The target is a type II toxin-antitoxin system RelE/ParE family toxin from Bacteroidota.

Target sequence: MDDLIEVKWTERSLSNAQDIKEYIRVKFTKKEVRKFENLLKQFETTVSNFPTLYPESENQKPLRRAVIHKHTTVYYIFKENAVTVIAMKDNRKLKPKG

Starting nanobody, numbered sequentially along the chain: QVQLQESGGGLVQPGGSLRLSCAASGFTSRIRTMYWVRQAPGEGREWVSVIMWRSGSTYYADSVKGRFTIARDNVKNTLYLLMDSLKSDDTAVYYCAAARHLSLETENFDHWGQGTQVTVSS

The two are predicted to dock like this:
């Protein structure tokens, strides 16, 4: 009997996801927030079954880069039979450069 | 079948503290996240804290950051919420919830307790 591959979120990646969700809520509609939630669910399902589906970054192995929407990218690693989401970015969101 | 049972609510003065508990039974390896959620009278449900089931990573809503602490006993499958510096606007029914996938919208949580009342009254 197998265990599902665990998908872990760091405090940073949870903060990133929450910030993106709130940006969408303010700028768009509840329908768009629900779409974002579905993309997160689809991402988790995909990597829990196929953790190496998305390619490693050329410059930052073993970091993997998943474009889950045209504006939204998830960065994760796969090791020790677990996926760890490191960061999430959305290029529509206004953030101070820092 | 996952069952969640909250306890520890009550009446407390502003600035006071409370500790909530959530006993979980029927917990499966499919549960990825657990939450504390609150609902003030006439308001929607709002998650206030989340913990990743296996890693123990935590995250807090801005309204409670620095005042609330989520903690977990992996052996007893019990979730805690330690609430300090309570304010009148923390008055709500507090729910324990669990989800099979990370979600940041309460409508998508898979399992819920019945809730415990916290009242902060001056």
């Amino acid at each position: 009997m197998d265990d599902l591959i665990e998908v872990k979120w760091t405090e940073r990646s949870l903060s990133n996801a929450q910030d993106i969700k709130e940006y969408i809520r303010v700028k768009f509609t509840k329908k768009e927030v629900r779409k974002f939630e579905n993309l997160l669910k689809q991402f988790e399902t995909t990597v829990s079954n196929f953790p190496t589906l998305y390619p490693e970054s050329e410059n930052q192995k073993p970091l993997r880069r998943a474009v889950i929407h045209k504006h939204t990218t998830v960065y994760y690693i796969f090791k020790e039979n677990a996926v760890t989401v490191i960061a999430m970015k959305d290029n529509r969101k206004l953030k101070p450069k820092g | 079948q996952v069952q969640l049972q909250e306890s520890g609510g009550g009446l407390v003065q502003p600035g006071g503290s409370l500790r909530l508990s959530c006993a979980a039974s029927g917990f499966t390896s499919r549960i990825r996240t657990m939450y504390w959620v609150r609902q003030a009278p006439g308001e929607g449900r709002e998650w206030v804290s989340v913990i990743m089931w296996r890693s123990g990573s935590t995250y807090y809503a801005d309204s409670v950051k620095g005042r609330f602490t989520i903690a977990r006993d992996n052996v007893k499958n019990t979730l805690y919420l330690l609430m300090d510096s309570l304010k009148s606007d923390d008055t709500a029914v507090y729910y324990c919830a669990a989800a099979r996938h990370l979600s940041l919208e309460t409508e998508n949580f898979d399992h819920w307790g019945q809730g415990t009342q916290v009242t902060v009254s001056s």

All structures here come from models, and all effects on binding are predicted from those structures rather than measured.

## Position 104

What happens with tyrosine in place of Leu104, in the binder's CDR3? Computed binding goes down sharply, so the starting design remains the reference, the best design so far. Leucine rests against the target's helical Ala17, Gln18 and Lys21, while its backbone hydrogen-bonds to Lys21 and Glu37. The variant has no reliable pose, perhaps because the ring is too bulky for this spot.

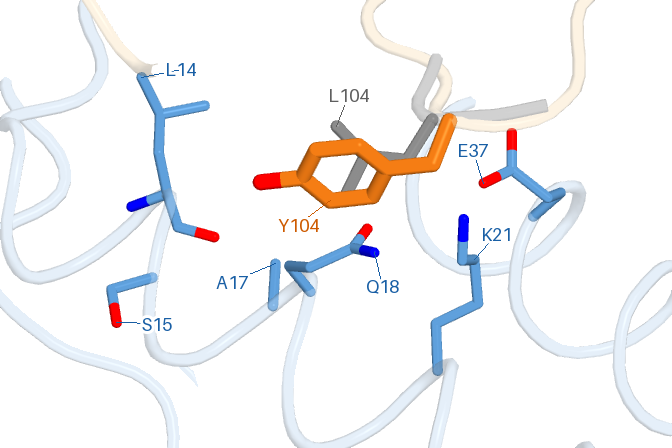
Tyrosine (orange) in place of binder Leu104 (gray), overlaid on the reference pose near target Ala17, Gln18 and Lys21 (blue). These views use one predicted model apiece and draw its polar contacts as dashes; the text counts only contacts that most of the models share.

## Positions 101 and 107

How does CDR3 fare with arginine in place of His101 and aspartate in place of Glu107? The predicted loss is large. Histidine touches target Lys41 and hydrogen-bonds to Thr45, whereas binder Glu107 has no consistent partner. Arginine might be repelled by the lysine, but with two mutations and no dependable pose, the cause stays open.

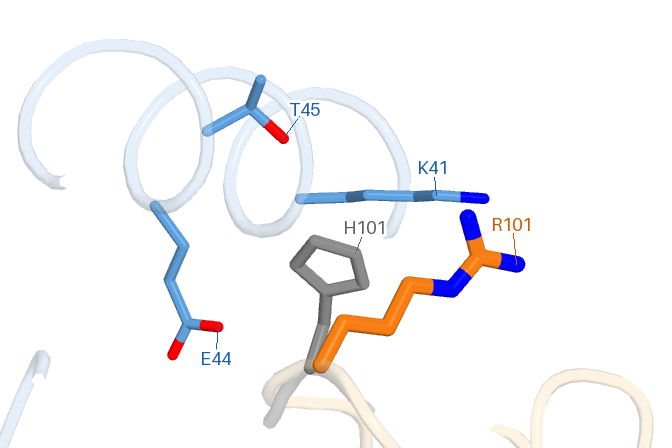
Arginine in place of binder His101, overlaid on the reference pose near target Lys41, Glu44 and Thr45.

## Positions 57 and 103

What follows from isoleucine in place of Ser57 in CDR2, with tyrosine in place of Ser103 in CDR3? The modelled interface improves, and this variant becomes the reference. Position 103 trades a hydrogen bond to target Glu37 for packing against Lys41, whose long carbon chain can support an aromatic ring. Isoleucine grazes target Trp9, as serine does, and also Glu11. Binder His101 gains a hydrogen bond to target Glu44. This step cannot divide the credit between the mutations.

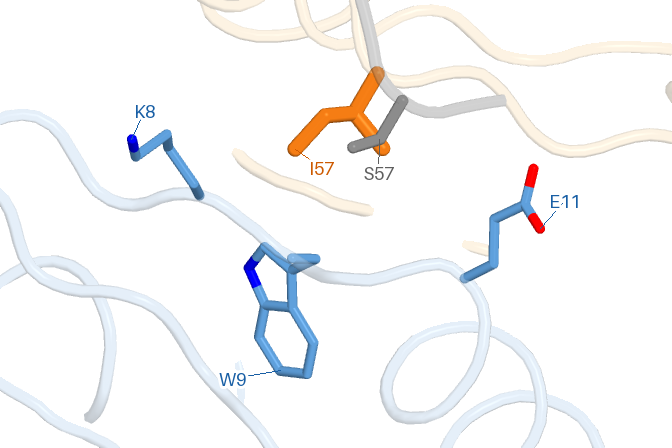
Isoleucine in place of binder Ser57, with target Lys8, Trp9 and Glu11.

## Position 104

What does aspartate in place of the binder's Leu104 do? It is predicted to be severely damaging. No convincing pose emerges, even though target Lys21 offers an opposite charge. The likely explanation is that leucine covers nonpolar parts of target Ala17, Gln18 and Lys21, where a short carboxylate would shed water for little return.

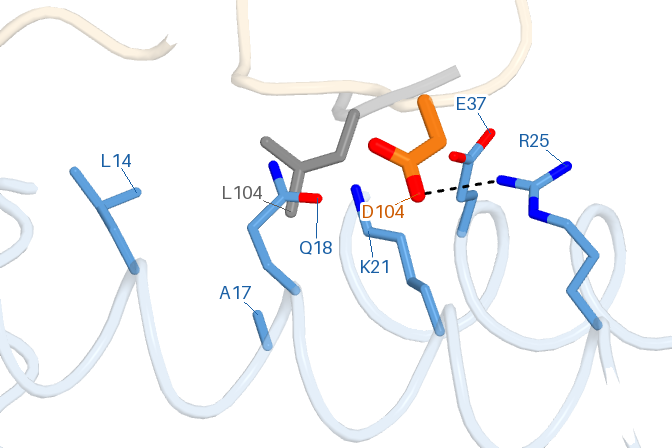
Aspartate in place of binder Leu104, with target Ala17, Gln18 and Lys21.

## Position 102

And what of aspartate in place of Leu102, also in CDR3? Computed binding drops steeply. This leucine lies against target Trp9 and Leu14, with its backbone hydrogen-bonded to Glu44. The variant cannot be placed with confidence; a negative charge probably suits neither the hydrophobic patch nor the nearby glutamate.

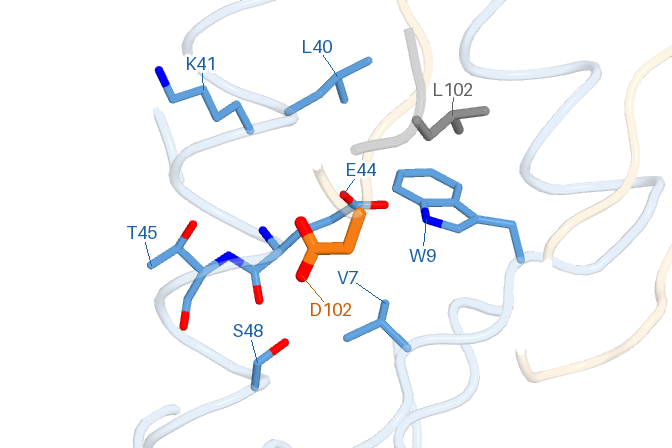
Aspartate in place of binder Leu102, overlaid on the reference pose near target Trp9, Leu40 and Glu44.

## Position 105

How does aspartate in place of Glu105 in CDR3 compare? It brings a large predicted loss. Glutamate forms salt bridges with target Lys21 and Arg25 and lies against Val33 and Glu37, despite the like charge of Glu22 nearby. Aspartate keeps the charge but is one carbon shorter, and it yields no settled pose. Reach appears to matter here.

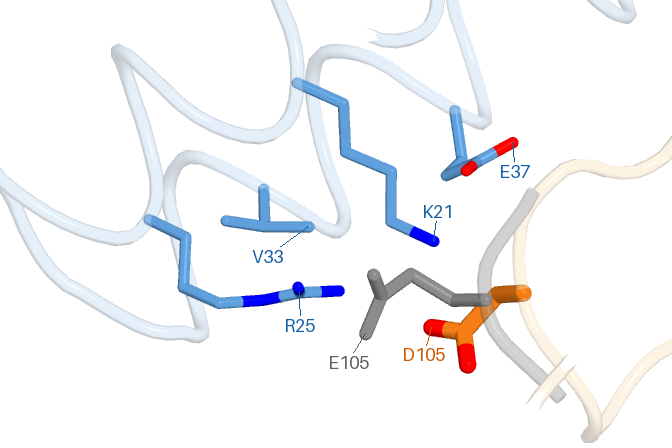
Aspartate in place of binder Glu105, with target Lys21, Arg25, Val33 and Glu37.

## Positions 101 and 104

What if the binder carries serine in place of His101 and methionine in place of Leu104? The pair is predicted to be tolerated, with no clear change, and the reference stays. The pose is different, however. Position 101 leaves target Lys41 and Glu44 to hydrogen-bond with the backbone of Val7. Methionine keeps leucine's packing partners and adds target Trp9, while its backbone bonds to Glu44 instead. A flexible nonpolar chain may be an adequate substitute, at least in this arrangement.

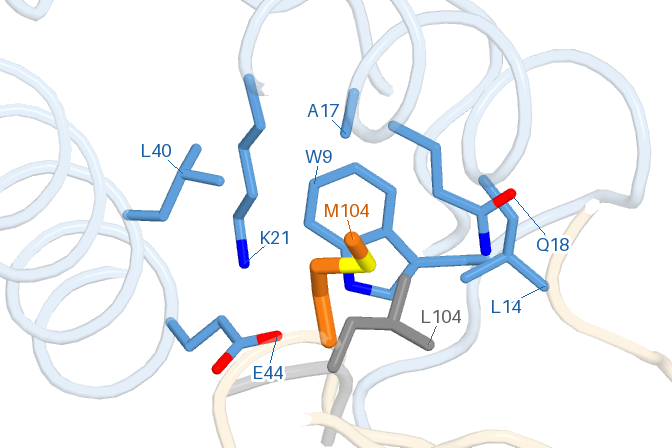
Methionine in place of binder Leu104, with the earlier binder overlaid on the new pose near target Trp9, Ala17, Gln18 and Lys21.

## Position 55

What is the effect of threonine in place of Ser55 in CDR2? The modelled interface deteriorates. Serine only brushes target Glu6 and Lys8. Threonine sits more fully against Lys8, but a salt bridge between binder Arg32 and target Glu44 disappears. The added methyl group may shift the binder enough to cost a contact elsewhere.

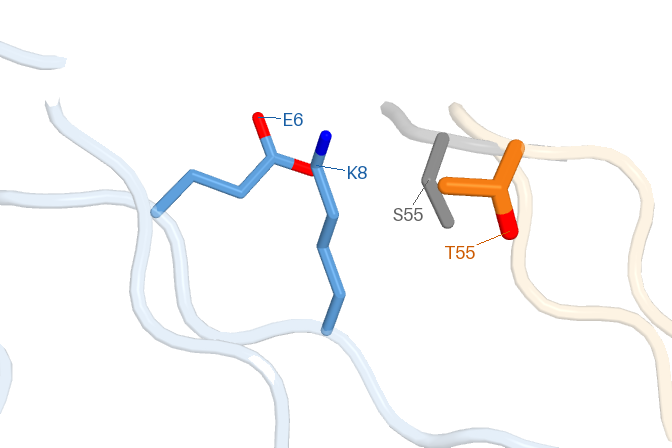
Threonine in place of binder Ser55, with target Glu6 and Lys8.

## Positions 52 and 102

Where does valine in place of Met52 in CDR2, with methionine in place of Leu102 in CDR3, leave the design? Computed binding falls a long way. Both original residues lean on target Trp9, and the variant has no trustworthy pose. Reshaping them may spoil the fit around that ring, though neither mutation can be blamed individually.

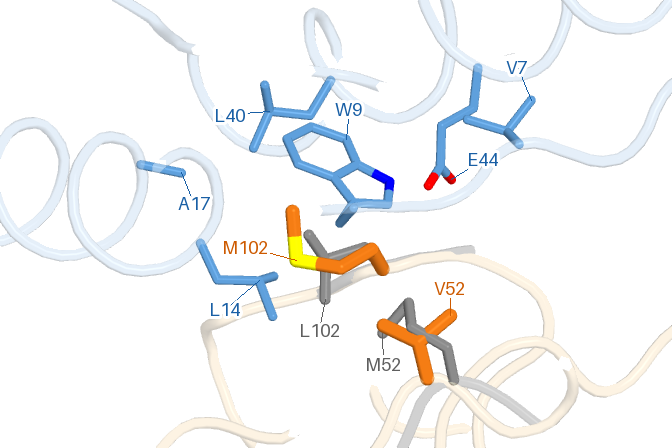
Valine in place of binder Met52 and methionine in place of Leu102, with target Trp9, Leu14 and Glu44.

## Position 57

Does tyrosine in place of the binder's Ile57 alter the prediction? Computed binding is essentially unchanged, so isoleucine stays. Glancing contacts with target Trp9 and Glu11 give way to packing against Thr10. Similar results from such different shapes suggest a permissive position at the edge of the interface.

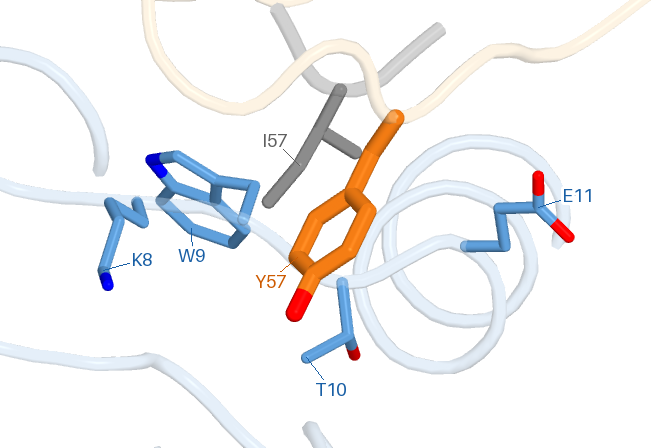
Tyrosine in place of binder Ile57, with target Trp9, Thr10 and Glu11.

## Position 29

What comes of asparagine in place of Ser29, in CDR1? The result is a predicted gain, and the mutation joins the reference. Serine has no lasting contact with the target, while asparagine hydrogen-bonds to the backbone of target Asp2. Its longer side chain plausibly spans a gap that serine cannot.

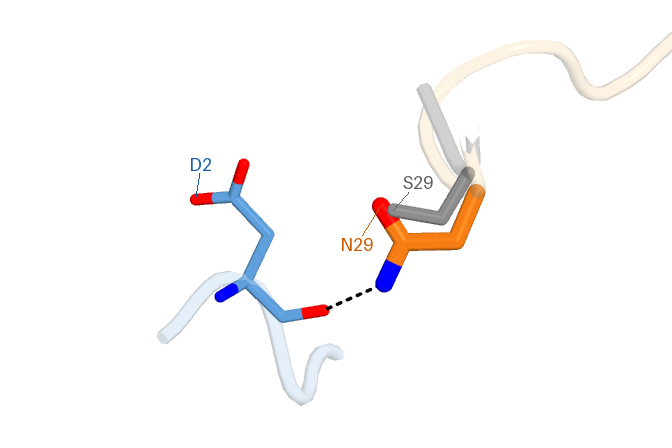
Asparagine in place of binder Ser29, with target Asp2.

## Positions 101 and 104

How does the binder respond to tyrosine in place of His101 and histidine in place of Leu104? The modelled interface deteriorates badly, leaving no reliable pose. In the reference, His101 hydrogen-bonds to target Glu44, and Leu104 fits against the target helix around Ala17. A polar ring at 104 may fit poorly, as tyrosine seems to, but the mutation at 101 could also contribute.

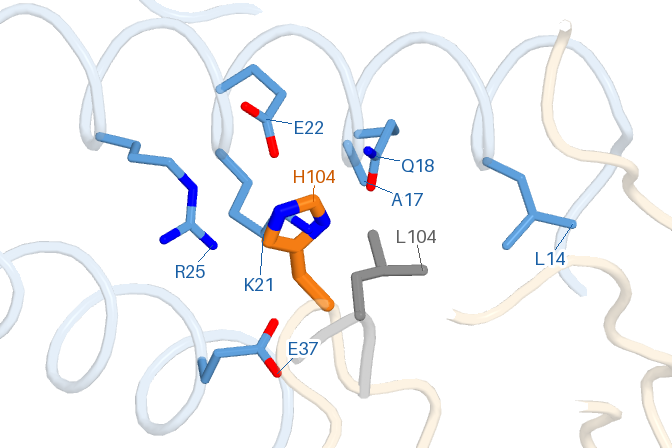
Histidine in place of binder Leu104, overlaid on the reference pose near target Ala17, Gln18 and Lys21.

## Position 52

What happens with glutamine in place of Met52 in CDR2? Computed binding goes up substantially, making this the new reference. Methionine simply rests on target Trp9; glutamine keeps that contact and adds a hydrogen bond to the same residue's backbone. An amide of similar length seems well suited to an available backbone group on this strand, apparently outweighing the packing that binder Ile57 loses with target Trp9 and Thr10.

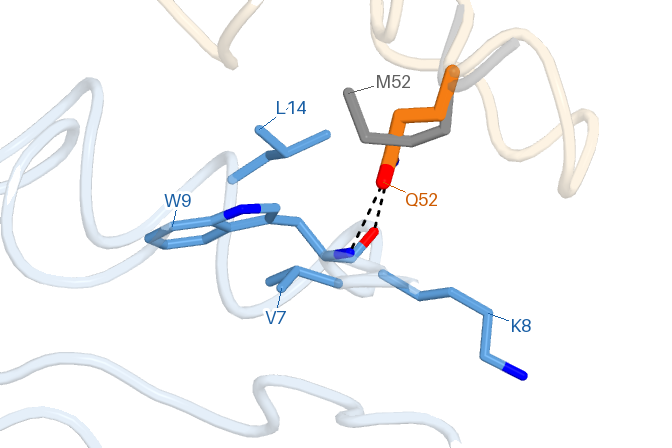
Glutamine in place of binder Met52, with target Val7, Lys8, Trp9 and Leu14.

## Positions 101 and 103

What about phenylalanine in place of His101 and serine in place of Tyr103, both in CDR3? This step is predicted to be damaging. Phenylalanine still touches target Lys41 and Glu44 but cannot make histidine's hydrogen bond. Serine regains its bond to target Glu37 at the expense of tyrosine's packing against Glu37 and Lys41.

Elsewhere, binder Arg54 gains a salt bridge to target Glu6, while binder Glu105 loses its backbone bond to target Glu37 and sits near that residue's like charge. Either mutation could account for the net loss.

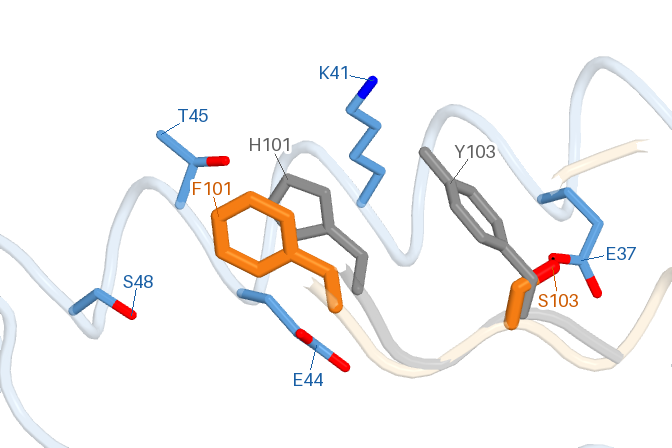
Phenylalanine in place of binder His101 and serine in place of Tyr103, with target Glu37, Lys41 and Glu44.

## Position 52

How does aspartate in place of the binder's Gln52 fare? A large predicted loss follows, with no dependable pose. Glutamine both covers target Trp9 and bonds to its backbone. Aspartate is shorter, charged and unable to donate a side-chain hydrogen bond, so it probably fills neither role.

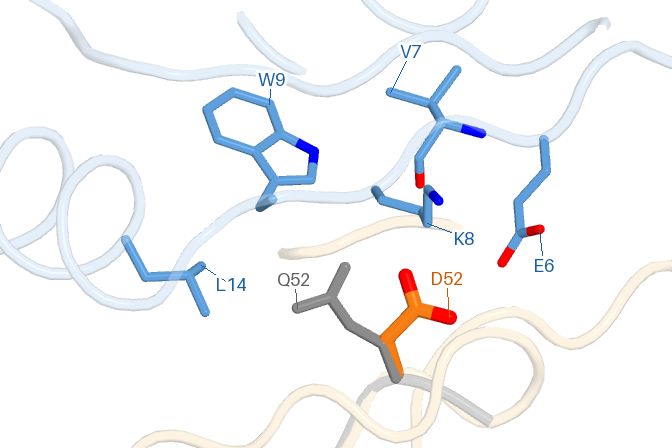
Aspartate in place of binder Gln52, overlaid on the reference pose near target Val7, Lys8 and Trp9.

## Positions 59 and 104

What results from tryptophan in place of Tyr59 in the binder's framework, with isoleucine in place of Leu104? Computed binding goes down markedly, and the reference stands. Tryptophan keeps tyrosine's contacts with target Glu11 and Leu14 and hydrogen-bonds to Ser15, but loses Gln18. Isoleucine still touches target Lys21 but exchanges Ala17 and Gln18 for Phe36 and Leu40.

Although binder Lys65 gains a salt bridge to target Glu11, binder His101 and Leu102 lose their hydrogen bonds to target Glu44, and binder Tyr103 leaves target Lys41. One or both mutations may be unseating CDR3.

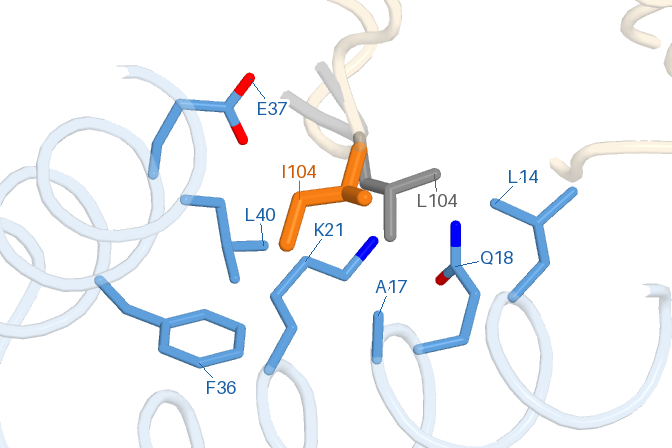
Isoleucine in place of binder Leu104, with target Ala17, Gln18, Lys21, Phe36 and Leu40.

## What the predictions favor

The best design overall carries asparagine in place of Ser29, glutamine in place of Met52, isoleucine in place of Ser57 and tyrosine in place of Ser103. Its computed binding is far better than that of the start, and its interface is modelled with confidence.

Its sequence: QVQLQESGGGLVQPGGSLRLSCAASGFTNRIRTMYWVRQAPGEGREWVSVIQWRSGITYYADSVKGRFTIARDNVKNTLYLLMDSLKSDDTAVYYCAAARHLYLETENFDHWGQGTQVTVSS

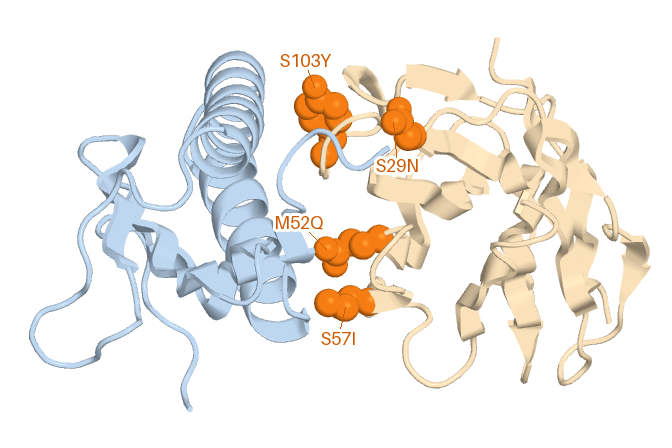
The whole complex, with the target pale blue, the binder pale orange and the side chains that differ from the start as orange spheres.

The predictions favor a CDR3 with nonpolar side chains at 102 and 104: leucine against target Trp9 and Leu14, and leucine against the target helix at Ala17, Gln18 and Lys21. Beside them, binder Glu105 supplies a negative charge with enough reach for target Lys21 and Arg25. Binder His101 and Tyr103 are favored as a pair, hydrogen-bonding to target Glu44 and covering Lys41.

Outside CDR3, the models prefer neutral amides that reach the target's backbone, above all binder Gln52 at target Trp9, and also binder Asn29 at target Asp2. Serine is preferred to threonine at 55, while 57 accepts isoleucine or tyrosine.

The clearest things to avoid are aspartate at 52, 102, 104 or 105, and tyrosine at 104. Histidine or isoleucine at 104 and tryptophan at 59 also call for caution, though their predicted losses come only from paired mutations.